The target, a plasmid stabilization protein from Gammaproteobacteria: MRMIKTRFYIQQLQMILKYIALDNPYAALGFEKELQAKLNLVLTQPYLCRASRYMDDPSYRDLIHQGYTLIYKIHKDHLLLLDIFKWQVR

The starting binder, a nanobody (VHH): DVQLVESGGGLVQPGGSLRLSCAASGFTSSILNQGWFRQAPGKEREFIGAIRIIWGIIWYAYSEKGRFTISRDNSKNTLYLQMNSLRPEDTAVYYCAAQARNEVLNIPEYYWGQGTLVTVSS

Modelled complex:
């Protein structure tokens, strides 16, 4: 099973990594490394994460990573990474 | 350029309802998230709920179930807060907030409205 990243997902992740790195560059590296490890596990067990709150289709899943929500969709031959976000406002 | 403008606040009796609006203008990139907060006198600002606009994902603070409903008119770039069964303890300044991408720096930036006062009093 392959992992496919949408352009929107890539843009969101890049923005998040830059934001974390402004505070702590090592935390940004850790975030990315740990996220990849979780995604590798999901590739072997695609239904491990909960069904998405928003889609009426159980093939959409929410992966939680350090308070961020990653939304992915399970296809027959790949996982599609759609979005990653966190709402953090004071 | 960039503005969030709340409206719809005012004086209402206990048990009454109000609908707040937050119109967004001047954003050069799509707004990613938009949400509601409130601050009562002498208290910390409290999260109410927010929307992830691209998916229509709405979520609320754990404590705000059932009386408040968030909706958005994407064609008007306007977020709504429907407040029902209002109580005196709901008296606060209600603030709209938004998260958008800074296109030059490629980091998230947060924007706040001026607030709108809601007073619930008999």
């Amino acid at each position: 099973m392959r992992m496919i990243k949408t352009r929107f997902y890539i843009q969101q992740l890049q923005m998040i990594l830059k934001y974390i790195a402004l505070d702590n560059p090592y935390a940004a590296l850790g975030f990315e490394k740990e996220l990849q490890a979780k995604l590798n596990l999901v590739l072997t067990q695609p239904y491990l994460c909960r069904a998405s709150r928003y889609m009426d289709d159980p093939s959409y899943r929410d992966l939680i990573h350090q308070g961020y929500t990653l939304i992915y969709k399970i296809h027959k031959d790949h996982l599609l990474l759609l979005d990653i976000f966190k709402w953090q406002v004071r | 350029d960039v503005q969030l403008v709340e409206s719809g606040g005012g004086l209402v009796q206990p048990g009454g309802s109000l609908r707040l609006s937050c119109a967004a203008s001047g954003f050069t990139s799509s707004i990613l998230n938009q949400g509601w907060f409130r601050q009562a006198p002498g208290k910390e600002r409290e999260f109410i709920g927010a929307i992830r606009i691209i998916w229509g994902i709405i979520w609320y603070a754990y404590s705000e179930k059932g009386r408040f409903t968030i909706s958005r008119d994407n064609s008007k770039n306007t977020l709504y807060l429907q407040m029902n069964s209002l109580r005196p303890e709901d008296t606060a300044v209600y603030y709209c907030a938004a998260q958008a991408r800074n296109e030059v720096l490629n980091i998230p930036e947060y924007y706040w409205g001026q607030g709108t006062l809601v007073t619930v009093s008999s």

The site had three parts. Target W87 and its loop lay against the nanobody's framework and all three CDRs, the target strand carrying D83 and F85 met CDR2, and the helical residues M15, K18, Y19 and L22 of the target met CDR3. Numbering runs sequentially along each chain and follows no antibody scheme.

Nothing was measured in the laboratory: all structures and effects on binding were computed. Each trial was built on, and compared with, the best design so far, called the baseline.

## Trial 1: W55N + A98W

W55N + A98W was predicted to bind far worse than the start. N55 kept the hydrogen bond to target D83 but lost the tryptophan's packing against target M55, I71, L82 and D83. Position 98 only grazed target W87 with either side chain. The missing aromatic surface was a plausible cause, although neither replacement was tested alone.

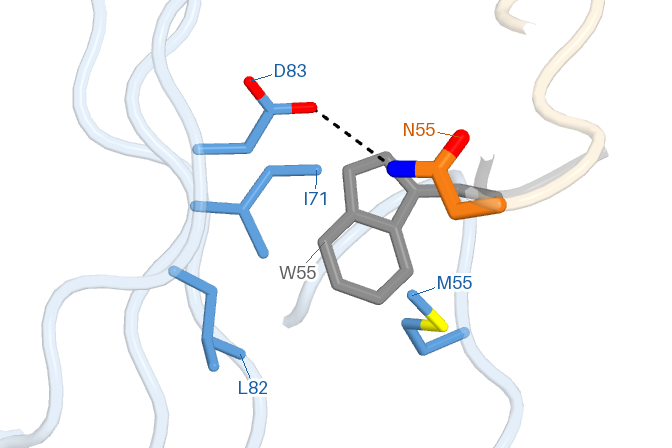
W55N beside target M55, I71, L82 and D83, with the old side chain gray, the new one orange and target residues blue. The close-ups each come from a single predicted structure, whose polar contacts are dashed; the text counts only contacts that most of the models share.

## Trial 2: N33I + I107L

N33I + I107L gave a better predicted binder and became the baseline. Position 33 still rested on target W87, now with a nonpolar side chain that may have suited the indole better. L107 kept its contacts with target K18 and L22 and also reached Y19. Elsewhere, binder Q99 gained a hydrogen bond to the backbone of target K86. Either replacement, or both, could have been responsible.

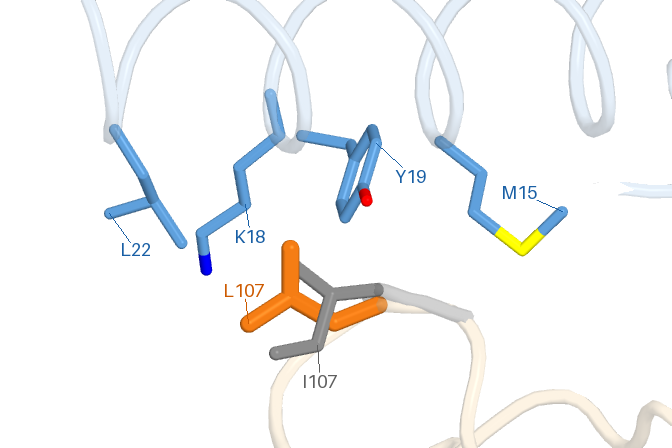
I107L with target M15, K18, Y19 and L22.

## Trial 3: R52Y + I54P

With R52Y + I54P, the nanobody was predicted to bind much worse. Y52 formed hydrogen bonds to target Q12 and D83 and stayed against F85, but a neutral tyrosine could not reproduce the arginine's salt bridge to D83. P54 touched target F8, as isoleucine had. The lost charge may have mattered, as may proline's restriction of the loop backbone.

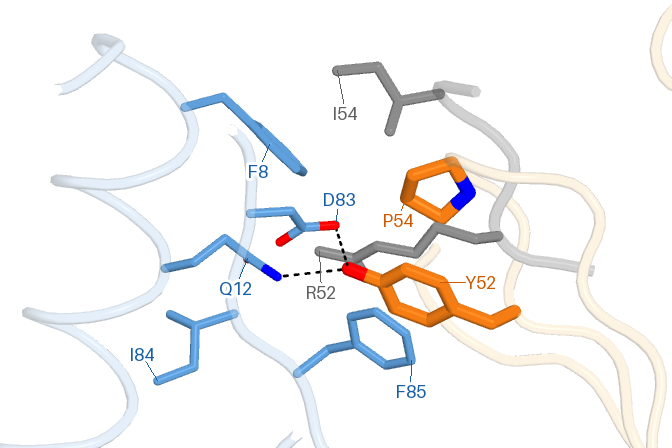
R52Y + I54P near target F8, Q12, D83 and F85.

## Trial 4: N106L + L107F

N106L + L107F made a far poorer predicted binder. Position 106 shifted from target M15 to K18, while F107 kept target Y19 and L22 but left K18. The backbone hydrogen bond between binder L105 and target K18 also disappeared, suggesting that this stretch of CDR3 sat less well on the helix.

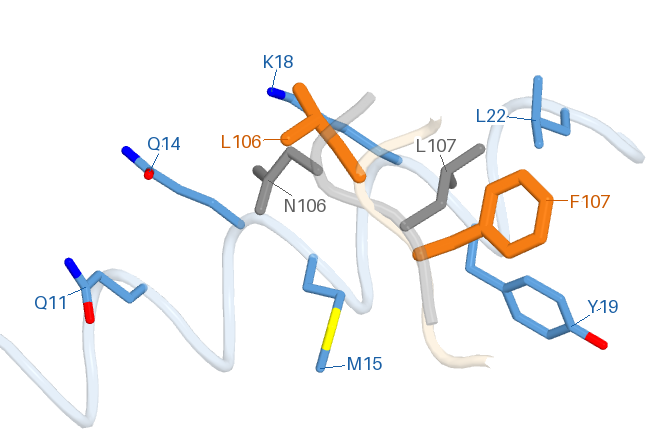
N106L + L107F along target M15, K18, Y19 and L22.

## Trial 5: R52F + R101Q

The pair R52F + R101Q was predicted to bind far worse. In the baseline, R52 contacted target F8, Q12, D83 and F85, and R101 lay against target Q11 and M15. The variant could not be placed reliably on the target, so its contacts were unknown. Chemically, phenylalanine could supply neither the salt bridge nor the side-chain hydrogen bond of R52.

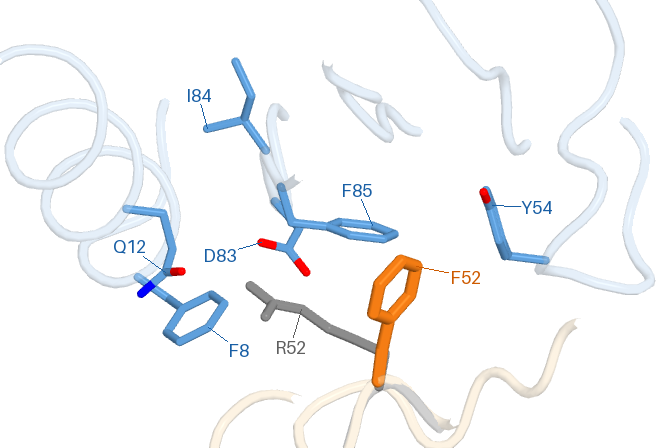
R52F laid onto the baseline's pose, with target F8, Q12, D83 and F85.

## Trial 6: G35F + I57N

G35F + I57N was a poorer predicted binder. Where glycine had hardly reached target W87, F35 met target Q88 and V89. N57 kept target Y54 but exchanged M55 for W87, while binder I33, F37 and F47 all lost hold of that tryptophan. The cost of this rearrangement could not be separated from that of a polar residue at 57.

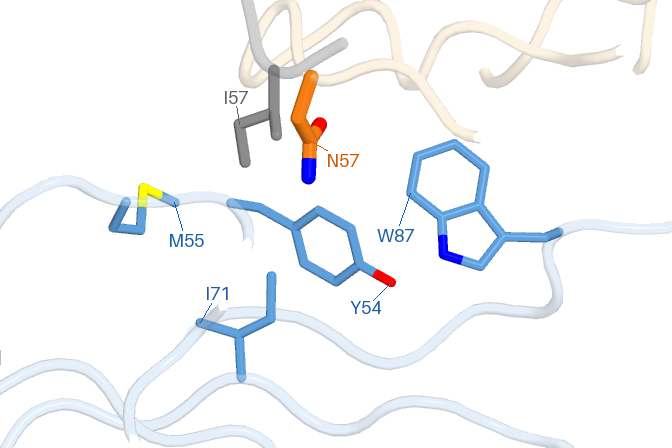
I57N among target Y54, M55, I71 and W87.

## Trial 7: I57E

On its own, I57E was predicted to bind much worse. Isoleucine had touched target Y54 and M55, whereas glutamate kept only Y54. Binder A50 also parted from target W87, and binder R52 lost its hydrogen bond to target Q12. A carboxylate probably suited this largely nonpolar patch badly, since covering a charge strips away its water.

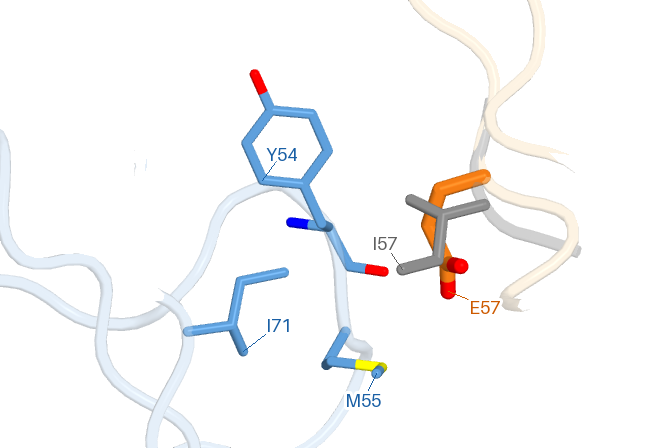
I57E next to target Y54, M55 and I71.

## Trial 8: N106L

N106L, this time alone, yielded a poorer predicted binder. Asparagine had packed against target M15, but leucine only skimmed M15 and K18, so greater hydrophobicity brought no closer fit. The drop was smaller than in trial 4, implying that L107F had added harm of its own there.

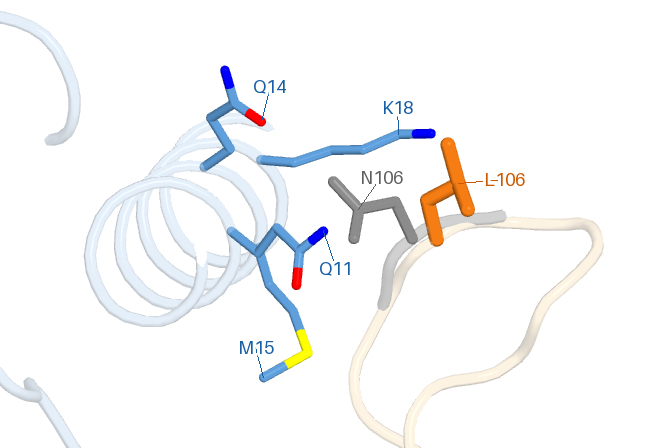
N106L with target Q11, Q14, M15 and K18.

## Trial 9: L32D

L32D was predicted to bind about as well as the baseline and was not kept. Leucine's packing on target M15 gave way to marginal contact with Q12 and M15. The hydrogen bond from binder R52 to target Q12 vanished, while binder Q99 gained one to the backbone of target Q88. The losses were apparently either minor or offset.

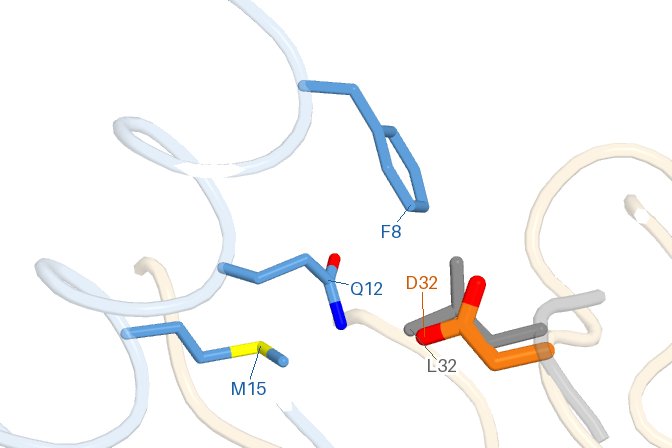
L32D near target F8, Q12 and M15.

## Trial 10: R101I

The replacement R101I was predicted to bind worse. Isoleucine stayed on target M15 but no longer reached Q11, and binder Q99 lost its hydrogen bond to the backbone of target K86. Arginine may have helped both through its own contacts and by positioning nearby CDR3 residues.

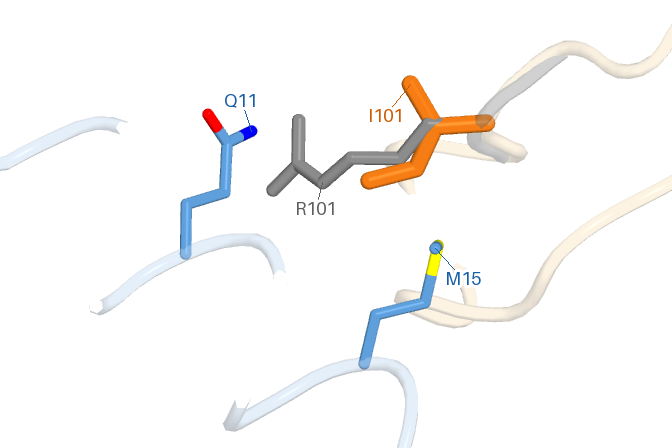
R101I beside target Q11 and M15.

## Trial 11: I33L + R52E

I33L + R52E produced a poorer predicted binder. L33 retained target W87 and added F85. E52 put a negative charge close to target D83, where arginine had formed a salt bridge, and binder W55 lost its hydrogen bond to that aspartate. All three variants lacking R52 had fared worse, pointing to a preference for positive charge, though each carried a second replacement.

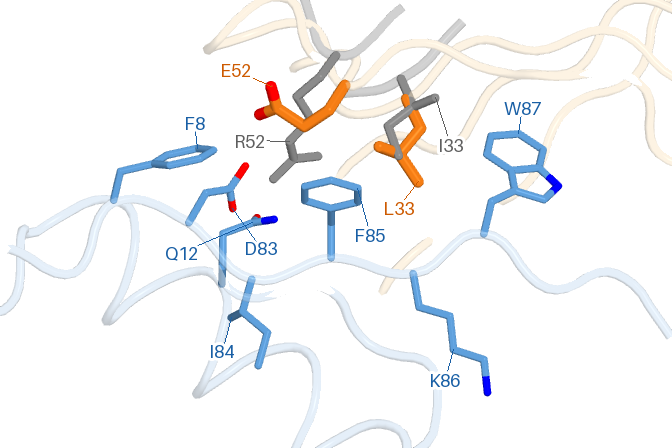
I33L + R52E with target Q12, D83, F85 and W87.

## Trial 12: V104I + L107R

V104I + L107R was predicted to bind far worse. Position 104 had no consistent contact with the target before or after. R107 gave up leucine's packing on target K18, Y19 and L22 and merely brushed M15. That made L107R the likelier cause, perhaps because a long cation fitted poorly on a nonpolar patch beside a lysine.

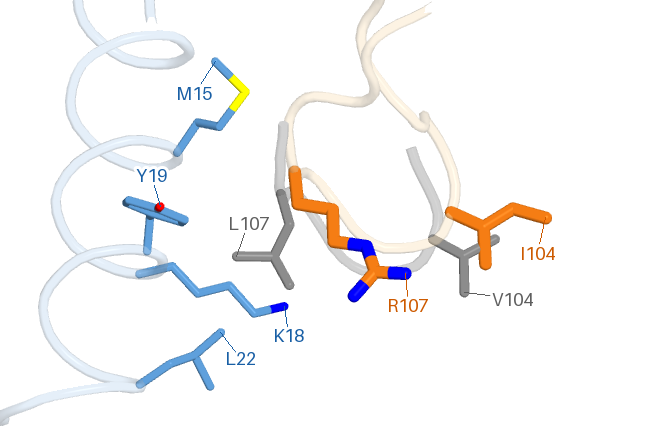
V104I + L107R shown with target M15, K18, Y19 and L22.

## Trial 13: G35E

G35E left predicted binding about the same, and the baseline stood. Glutamate made only glancing contact with target W87 and Q88. Binder I33, F37 and F47 lost their packing on target W87, while binder R52 and I57 took it up. The same three losses had occurred in trial 6, so they alone probably did not explain that decline.

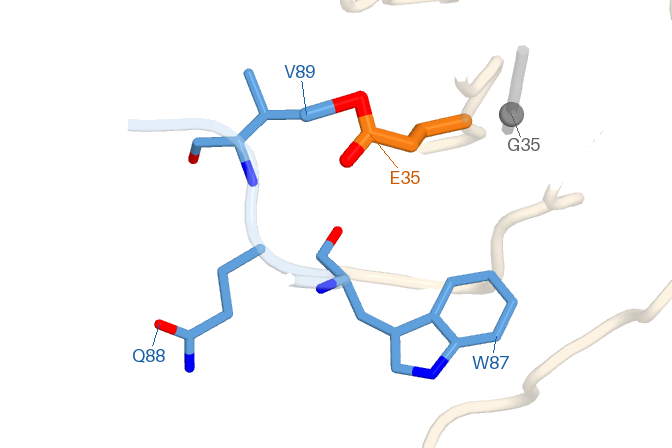
G35E near target W87, Q88 and V89.

## Trial 14: Y110H

Y110H was predicted to bind better and was carried into the baseline. Histidine lay against target Q88 and V89, just as tyrosine had. Binder Q99 gained a hydrogen bond to the backbone of target Q88, and binder L32 eased away from target M15. The smaller ring may have let CDR3 settle against the target loop, although the same bond had appeared in trial 9 without a net gain.

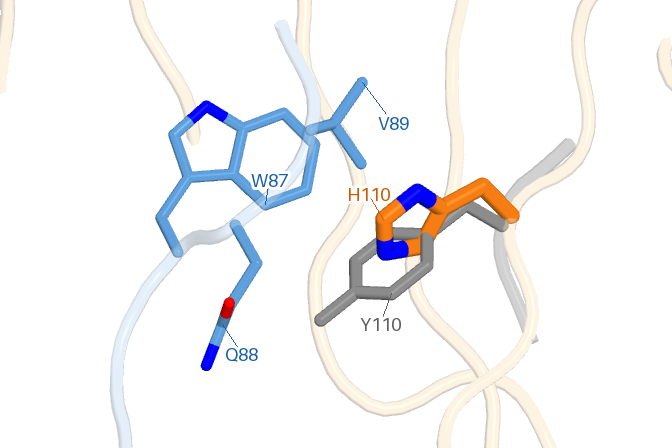
Y110H beside target W87, Q88 and V89.

## Trial 15: R101Y

R101Y was a much poorer predicted binder than the new baseline. Tyrosine preserved the contacts with target Q11 and M15, so local packing did not explain the result. However, binder Q99 lost its hydrogen bonds to the backbone of target K86 and Q88, and binder F37 left target R90. As in trial 10, replacing R101 seemed to unsettle Q99.

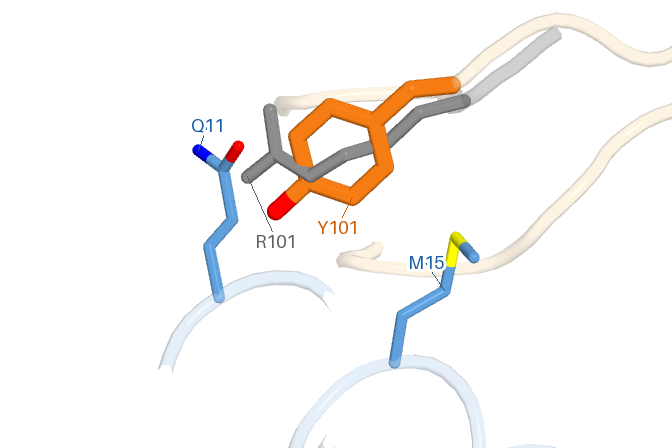
R101Y with target Q11 and M15.

## Trial 16: L32Y

With L32Y, the design was predicted to bind far worse. Tyrosine packed against target M15, which leucine by then scarcely touched. Binder R52 gained contact with target F8 and lost its hydrogen bond to Q12, but that loss had been tolerated in trial 9. The ring may have been too bulky, though the contacts offered no clear explanation.

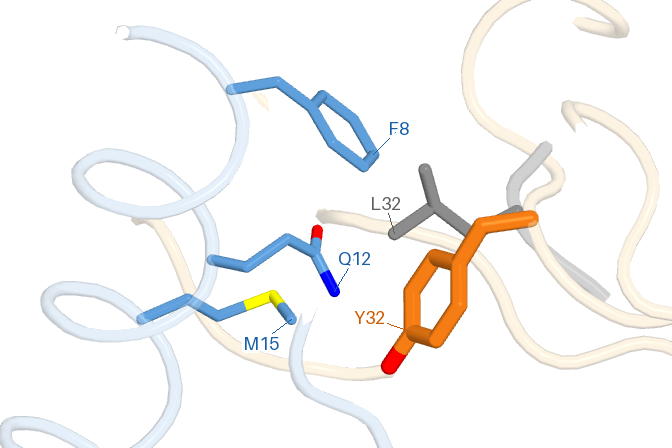
L32Y next to target F8, Q12 and M15.

## Trial 17: A50S

A50S gave a far poorer predicted binder. Alanine's methyl group had sat against target W87, whereas serine made only faint contact, and binder Q99 lost its hydrogen bond to the backbone of target Q88. Even a small hydroxyl was probably unwelcome in the nonpolar lining around the indole.

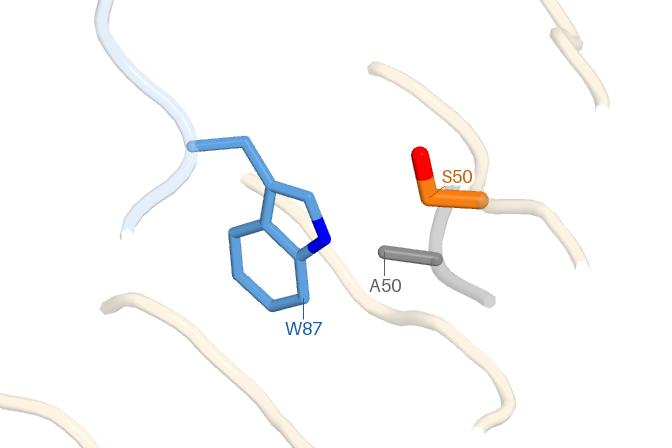
A50S beside target W87.

## The final design

The best design carried N33I + I107L + Y110H and was predicted to bind far better than the start, with a confidently modelled interface.

Its sequence: DVQLVESGGGLVQPGGSLRLSCAASGFTSSILIQGWFRQAPGKEREFIGAIRIIWGIIWYAYSEKGRFTISRDNSKNTLYLQMNSLRPEDTAVYYCAAQARNEVLNLPEHYWGQGTLVTVSS

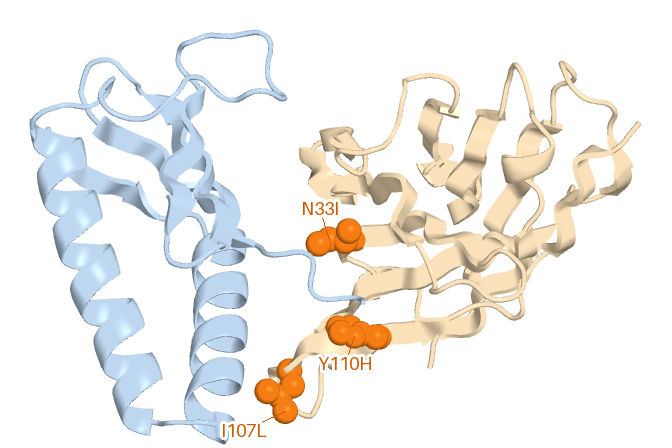
The whole final complex, with the target pale blue, the binder pale orange and the side chains changed by N33I + I107L + Y110H as orange spheres.

## What the target wanted

Around target W87, the predictions favored a nonpolar lining of binder I33, F37, F47, A50 and W59. Beside it, binder Q99 supplied hydrogen bonds to the target backbone, and histidine was preferred to tyrosine at 110. Near target D83, they favored a positive R52, an aromatic W55 and a nonpolar I57 on the binder, though the evidence for the first two came from paired replacements. Along the target helix, they favored binder R101, N106 and a medium-sized aliphatic residue, leucine, at 107.

Binder positions 32 and 35 each tolerated an acidic side chain without benefit. The choices to avoid, according to the predictions, were a hydroxyl at 50, a negative charge at 57, tyrosine at 32, isoleucine or tyrosine at 101, leucine at 106 and, less certainly, an aromatic or positive side chain at 107 or the loss of R52 or W55.